Editing a nanobody against the periplasmic mercury ion-binding protein

The target was the bacterial periplasmic mercury ion-binding protein.

Target sequence: MKATLRTVIFAGTLLTTTSAFAGEQTVTLEVSGMTCASCPYIVKQTLAAVDGVTDVEVSFAEKSAVVTYDDSKTEVAALTAATGDMGFPSTVKE

Starting nanobody, numbered sequentially rather than by an antibody scheme: QVQLVESGGGLVQAGGSLRLSCAASGSISTMLFMGWYRQAPGKQRELVAAILDDGTPDYGDFVKGRFTISRGNAKNTVYLQMNSLSVEDTAVYYCAALFLDSSGRRALYWGQGTQVTVSS

Predicted starting complex, target first:
């Protein structure tokens, strides 16, 4: 008599997450103050100067920087401090 | 090591002009950019002007055509011509420069700053 369908539905999520290898992280920053044509270049070079940063993709249209870094060498607070010190305040984008 | 030396700051009446200079010296390699920042007491540092290695100049929005950045004949010297100054331009002006060292690593340098004071 009792058919207890406790089927745990494995919802097939189309979410594919790429895991960074040990030490490598990627963060997206929302960057303010990029009001000039050279501003994205300056932001890119500023972030690339932080020890442990391995890749920087800056978008003027998105007002963002995607930063790949080694978390044994640096952290997000150092990235936002670097852009802020150069006149480009940034926060982590969600 | 690279050293940045600013000069040309001072006291000027509103509507006046000043010319700032920044000379980089030391173990100089490839310049990526040089520029001017300013910071008034209690405010965030803001970009005034930048010049890239190809000579392309750019400016903060507040400049509105009043300032001109240029490179000197010595490639590691930059100037900021500041015209039509107002009291809102009162700040410490810093030279900043980003170079590649011989290993291809980026190195960011700041000058000590030069005071610009605009009296009304």
């Amino acid at each position: 008599m009792k058919a207890t369908l406790r089927t745990v539905i494995f919802a097939g999520t189309l979410l594919t997450t790429t895991s960074a290898f040990a030490g490598e992280q990627t963060v997206t920053l929302e960057v303010s103050g990029m009001t000039c044509a050279s501003c994205p270049y300056i932001v890119k070079q500023t972030l690339a100067a932080v020890d442990g940063v391995t890749d920087v993709e800056v978008s003027f249209a998105e007002k963002s920087a995607v930063v790949t870094y080694d978390d044994s060498k640096t952290e997000v607070a150092a990235l936002t401090a670097a852009t802020g010190d150069m006149g480009f305040p940034s926060t982590v984008k969600e | 090591q690279v050293q940045l030396v600013e000069s040309g700051g001072g006291l000027v009446q509103a509507g006046g002009s000043l010319r700032l200079s920044c000379a980089a010296s030391g173990s100089i390699s490839t310049m990526l950019f040089m520029g001017w920042y300013r910071q008034a007491p209690g405010k965030q540092r803001e970009l005034v002007a930048a010049i890239l290695d190809d000579g392309t100049p750019d400016y903060g929005d507040f400049v509105k055509g009043r300032f001109t950045i240029s490179r000197g004949n010595a490639k590691n010297t930059v100037y900021l011509q500041m015209n039509s100054l107002s009291v809102e331009d009162t700040a410490v002006y810093y030279c900043a420069a980003l170079f590649l060292d011989s290993s291809g690593r980026r190195a960011l340098y700041w000058g000590q700053g030069t005071q610009v004071t605009v009296s009304s």

Every structure and every effect on binding described here was predicted by computation, not measured.

The first mutant had glutamine in place of Leu52, a CDR2 residue of the nanobody that lay against the target's Ser38 and Tyr41. It ranked worse than the starting design, which remained the reference, the best design so far and the basis for the next edit. The glutamine kept contact with Tyr41 and formed a hydrogen bond to Ser38, while the nanobody's Leu32 lost touch with target Gln45. A nonpolar side chain probably suited the spot beside the tyrosine ring better than an amide, which is costly to remove from water.

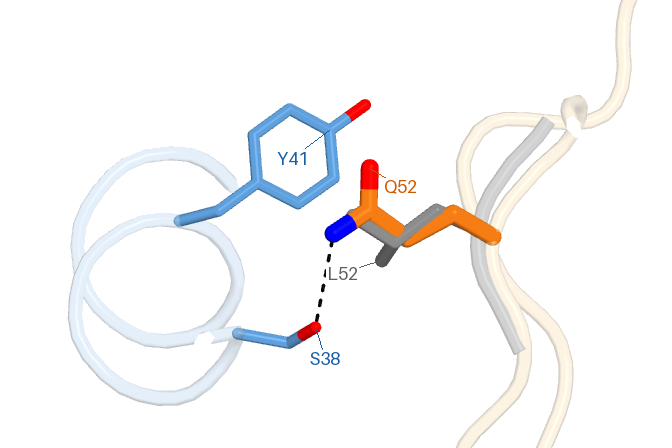
Glutamine (orange) in place of the nanobody's Leu52 (gray), with the target's Ser38 and Tyr41 in blue. In every panel, a dashed line is a polar contact in that particular model; some don't hold up in repeat predictions, and the text doesn't count them.

Next came leucine in place of Arg106 in CDR3. The arginine had hydrogen-bonded to the target's Gln45 and stretched along Gln45, Ala48 and Ala49 on a helix. The predicted loss was large. The leucine could not be placed with confidence, so its contacts gave no explanation, although a leucine side chain could not have supplied the hydrogen bond.

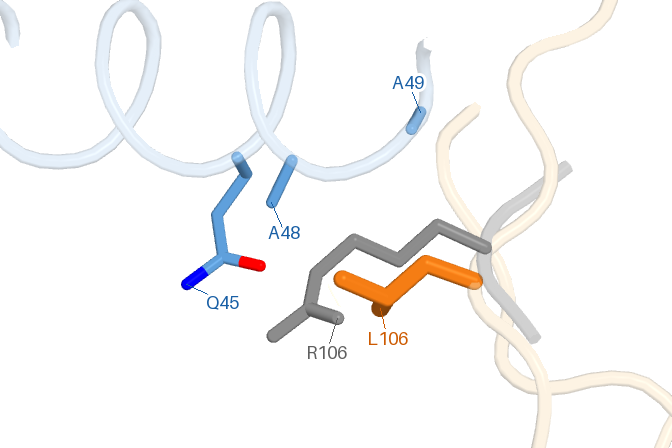
Leucine in place of Arg106, with target residues Gln45, Ala48 and Ala49.

The third mutant carried valine in place of Leu98, a CDR3 residue that rested on the target's Gln45. Predicted binding improved, and this mutant became the reference. Valine still reached Gln45, and the nanobody's Phe33 now did too, while its framework residue Tyr37 lost a hydrogen bond to the backbone of target Met86. The shorter side chain may have left room for Phe33 to settle against the helix.

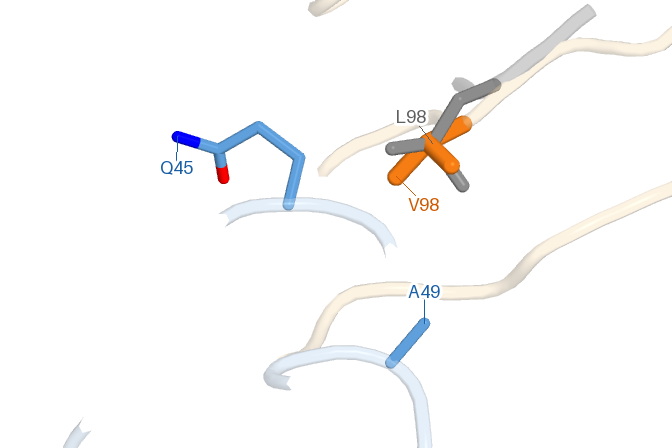
Valine in place of Leu98, with target residues Gln45 and Ala49.

Glycine was then tried in place of Asp53 in CDR2, where the aspartate had only grazed the target's Tyr41. The mutant ranked better, so Gly53 joined Val98 in the reference. Glycine made no lasting contact with the target, and the contacts did not explain the gain. Extra backbone freedom or the removal of a charge at the edge of the interface might have contributed.

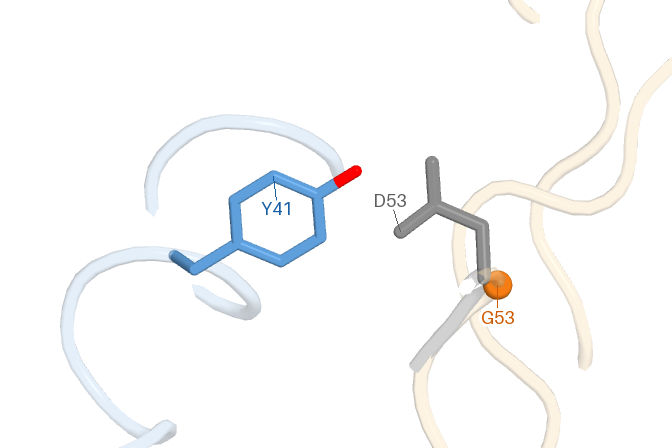
Glycine in place of Asp53, with the target's Tyr41.

Another CDR2 edit put phenylalanine in place of Asp58. The aspartate had sat against the target's Cys36 and Ser38, forming hydrogen bonds to the backbone of Ala37 and Ser38 and to the Ser38 side chain. The edit was predicted to destabilize the complex greatly. The ring touched Cys36, Ser38 and Ile42 but made none of those bonds, and new hydrogen bonds from the nanobody's Leu32 backbone to target Tyr41 and from its Tyr37 to the target's Met86 backbone did not compensate. A carboxylate probably suited this site, where a target loop entered a helix, because it could accept bonds from exposed backbone NH groups.

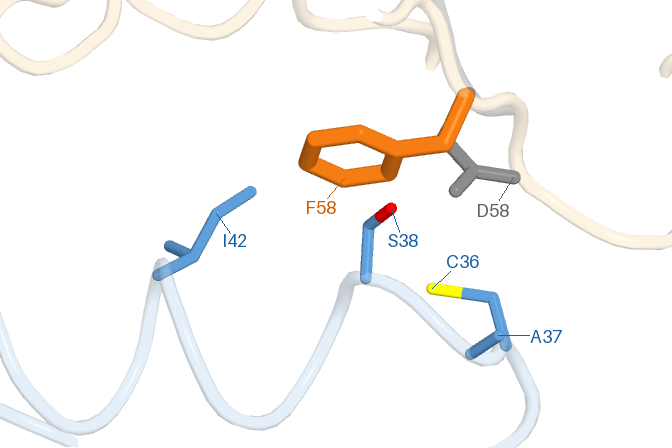
Phenylalanine in place of Asp58, with target residues Cys36, Ala37, Ser38 and Ile42.

The sixth mutant combined serine in place of Phe33 in CDR1 with leucine in place of Thr56 in CDR2. Phe33 had nestled among the target's Ile42, Gln45 and Met86, whereas Thr56 had only brushed its Ser38. Predicted binding was reduced, and neither edit was kept. Ser33 had no stable partner and Leu56 remained marginal, although the nanobody's Gln44 and Val98 gained contact with target Pro89 and Gln45, respectively. Removing the ring from a largely nonpolar patch seemed the likelier cause, but the edits were not tested separately.

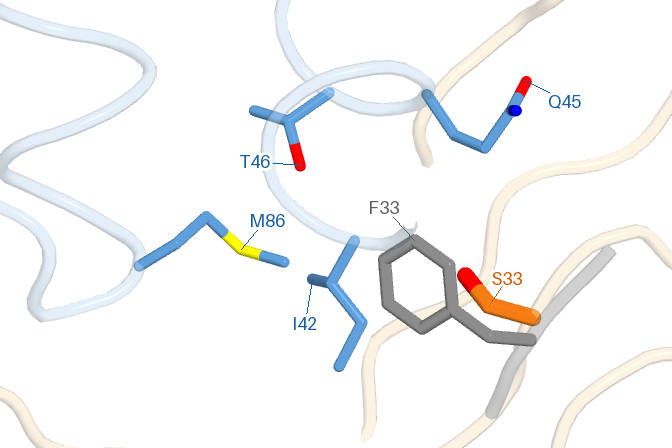
Serine in place of Phe33, with target residues Ile42, Gln45, Thr46 and Met86.

Leucine in place of Phe33 was then paired with valine in place of Leu108. The phenylalanine had contacted the target's Ile42, Gln45 and Met86, and Leu108, in CDR3, had also leaned on Met86. Together the edits were predicted to be harmless, but brought no gain and were not carried forward. Leu33 touched target Tyr41, Ile42 and Gln45, Val108 stayed on Met86, and the nanobody's Tyr37 regained its bond to the Met86 backbone. Smaller side chains were apparently tolerated here when both stayed hydrophobic.

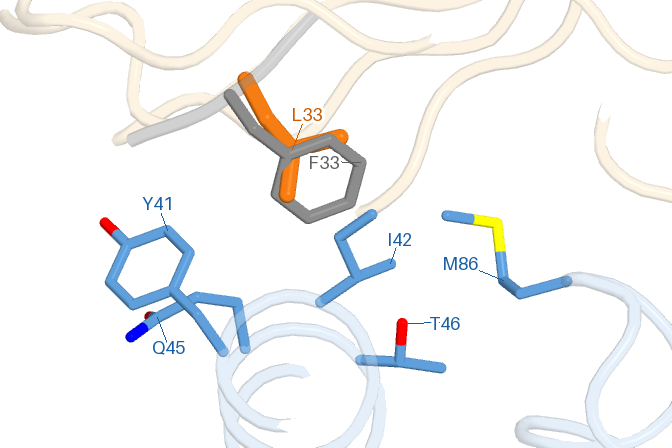
Leucine in place of Phe33, with target residues Tyr41, Ile42, Gln45, Thr46 and Met86.

The eighth mutant had lysine in place of Arg106, the residue that bonded to the target's Gln45 and covered Ala48 and Ala49. It ranked about level with the reference, which kept its arginine. Lysine preserved the hydrogen bond and both alanine contacts. Elsewhere, the nanobody's Arg45 bonded to the backbone of target Asp85, and its Val98 sat more firmly on Gln45. A long chain ending in a positively charged hydrogen-bond donor seemed to be sufficient, and leucine had offered neither the length nor the donor.

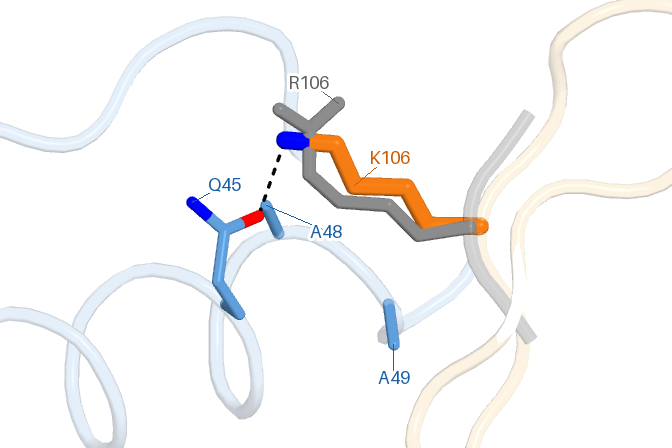
Lysine in place of Arg106, with target residues Gln45, Ala48 and Ala49.

Serine went in place of Asp54, a CDR2 residue with no consistent contact with the target. Predicted binding was essentially unchanged, and the edit was set aside. The serine was equally uninvolved, which probably explained the result. A salt bridge appeared between the nanobody's Arg105 and target Asp51, without evident benefit.

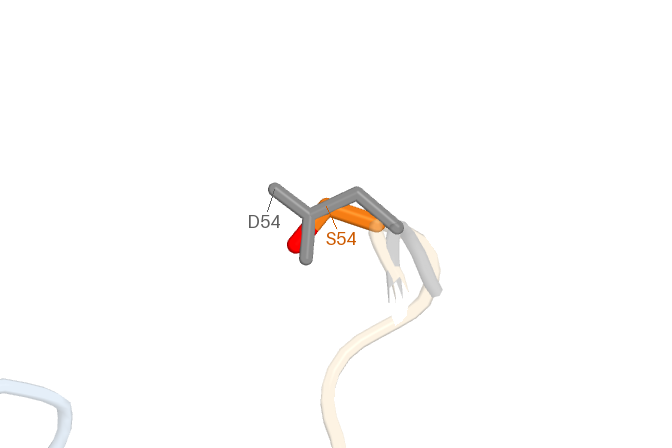
Serine in place of Asp54, with no target residue near enough to be drawn.

In CDR1, isoleucine was tried in place of Leu32, which had lain against the target's Gln45. There was no clear predicted gain or loss, and the reference stood. Isoleucine kept that contact and added one with target Tyr41. The two isomers, alike in size and hydrophobicity, appeared to serve about equally well.

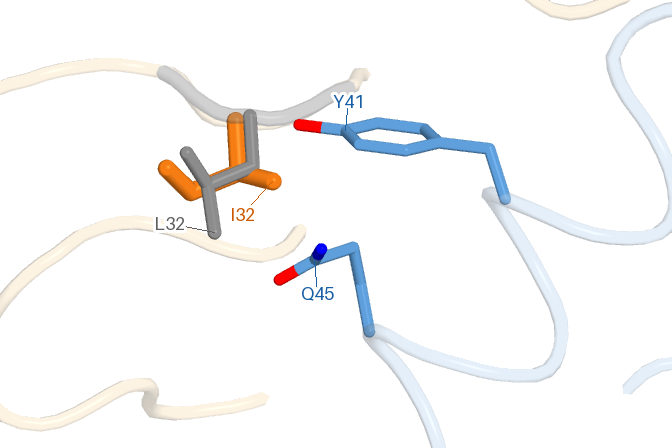
Isoleucine in place of Leu32, with target residues Tyr41 and Gln45.

The eleventh mutant put glycine in place of Arg106, whose side chain had spanned the target's Gln45, Ala48 and Ala49. It ranked far worse. Glycine made only a glancing contact with Ala49, while the nanobody's Tyr37 and Arg105 gained hydrogen bonds to the target backbone at Met86 and Ala48, respectively. Read alongside leucine and lysine, the result suggested that position 106 needed to reach along the helix and bond to Gln45.

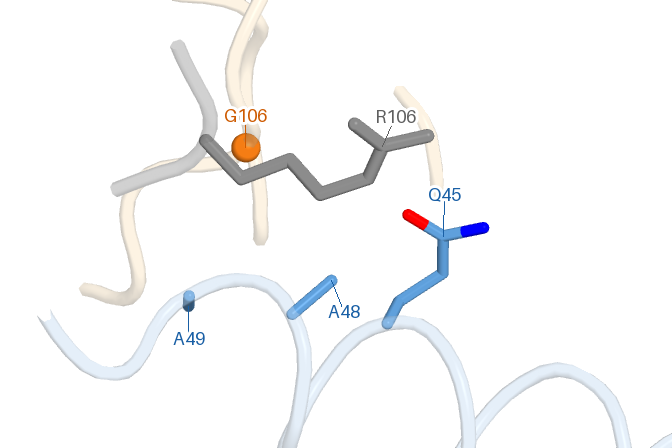
Glycine in place of Arg106, with target residues Gln45, Ala48 and Ala49.

Two CDR3 edits followed, leucine in place of Val98 and asparagine in place of Leu108. In this reference, Val98 touched the target's Gln45 only lightly, and Leu108 rested on Met86. The pair was predicted to be very harmful. Leu98 pressed against Gln45, the nanobody's Phe33 lost its contact there, and Asn108 scarcely reached Met86. The nanobody's Tyr37 and Arg45 gained bonds to the target backbone at Met86 and Asp85, and its Asp58 gained contact with Ala37. Both edits may have contributed, since one reversed an earlier predicted gain and the other set a polar amide beside a nonpolar methionine, but asparagine was never tried alone.

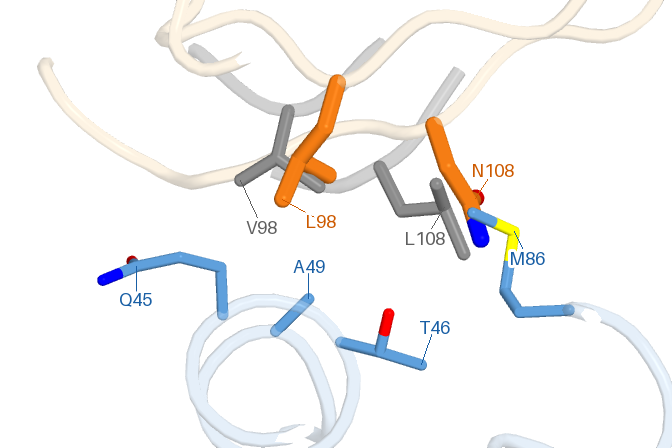
Asparagine in place of Leu108 and leucine in place of Val98, with target residues Gln45, Thr46, Ala49 and Met86.

The next mutant carried glutamate in place of Leu100 and lysine in place of Arg106, both in CDR3. Leu100 had no regular partner on the target, while Arg106 engaged Gln45, Ala48 and Ala49. The combination was predicted to stabilize the complex and became the reference. Lys106 kept the hydrogen bond to Gln45 and the alanine contacts, Val98 settled onto Gln45, and Glu100 made no persistent contact. Because lysine alone had been neutral, the gain probably came from glutamate or from the pairing. The contacts did not show why, though replacing a possibly exposed leucine with a charged residue might have favored the loop's bound shape.

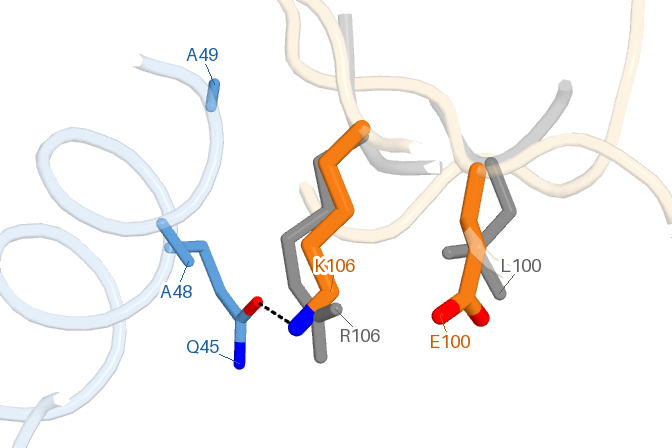
Lysine in place of Arg106 and glutamate in place of Leu100, with target residues Gln45, Ala48 and Ala49.

Arginine was then put in place of Asp58, which still touched the target's Cys36 and hydrogen-bonded to Ala37 and Ser38. Predicted binding was sharply reduced. Arginine touched Ser38 and bonded to its side chain, but the backbone bonds and the Cys36 contact were gone. As a hydrogen-bond donor, it presumably could not stand in for an acceptor facing backbone NH groups.

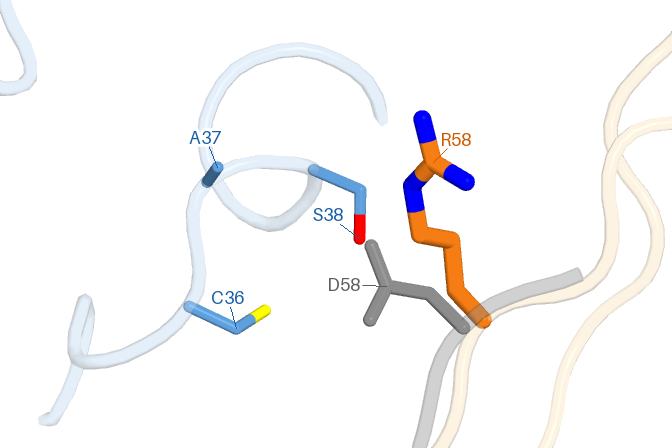
Arginine in place of Asp58, with target residues Cys36, Ala37 and Ser38.

The fifteenth mutant had isoleucine in place of Asp58, opposite the same stretch of target from Cys36 to Ser38. It ranked far worse than the reference. Isoleucine met target Ser38 and Ile42 without hydrogen bonds, the nanobody's Leu52 lost contact with Ser38, and its Ala96 gained contact with target Met86. Aromatic, basic and aliphatic replacements had now all given up the backbone bonds, the most plausible common cause of their large predicted losses.

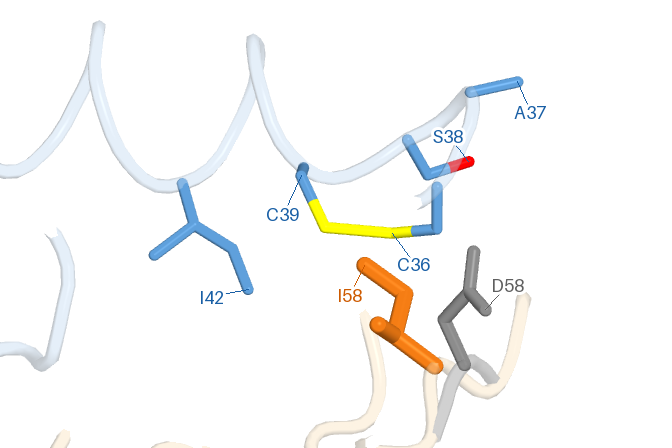
Isoleucine in place of Asp58, with target residues Cys36, Ala37, Ser38, Cys39 and Ile42.

Tyrosine was tried in place of Ala107, a CDR3 residue that skimmed the target's Ala49. The edit was predicted to make little difference and was not kept. The tyrosine engaged Ala49 no more than alanine had, and the salt bridge from the nanobody's Arg105 to target Asp51 reappeared. The added bulk probably pointed away from the interface.

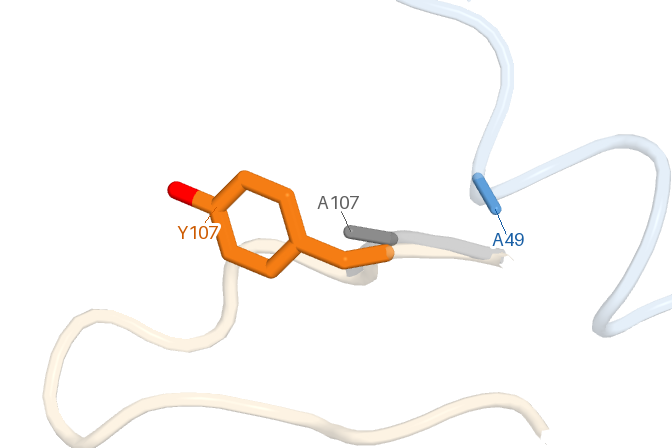
Tyrosine in place of Ala107, with the target's Ala49.

The best design overall was the thirteenth mutant, with glycine in place of Asp53, valine in place of Leu98, glutamate in place of Leu100 and lysine in place of Arg106. It ranked far better than the starting nanobody, and its interface was predicted with confidence.

Final sequence: QVQLVESGGGLVQAGGSLRLSCAASGSISTMLFMGWYRQAPGKQRELVAAILGDGTPDYGDFVKGRFTISRGNAKNTVYLQMNSLSVEDTAVYYCAAVFEDSSGRKALYWGQGTQVTVSS

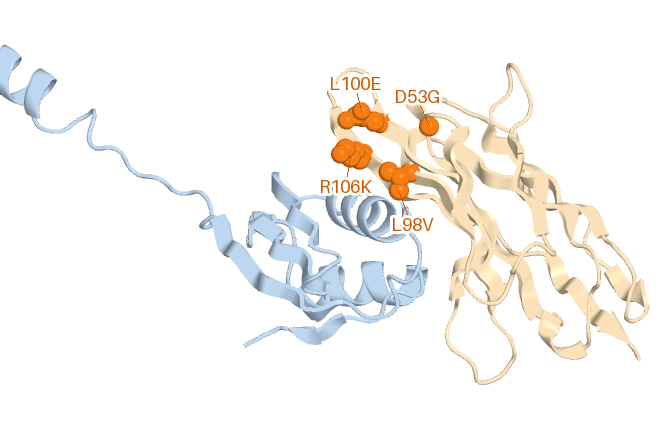
The final complex, with the target in pale blue, the nanobody in pale orange and the side chains that differ from the start as orange spheres.

Taken together, the predictions favored a binder with two polar anchors around a hydrophobic center. One anchor was Asp58, bonded to the target's Ala37 and Ser38. The other was arginine or lysine at 106, bonded to target Gln45 and lying over Ala48 and Ala49. Between them, the favored designs had nonpolar side chains at 33 and 108, which with framework Tyr37 and Trp110 covered the target's Ile42 and Met86. They also had leucine at 52 beside target Tyr41, and leucine or isoleucine at 32 and the compact valine at 98 beside target Gln45. Gly53, and Glu100 together with Lys106, were favored for reasons the contacts left open. The predictions argued against phenylalanine, arginine or isoleucine at 58, leucine or glycine at 106, glutamine at 52 and, on the weaker evidence of paired edits, polar residues at 33 or 108. Extra hydrogen bonds elsewhere never made up for a lost anchor.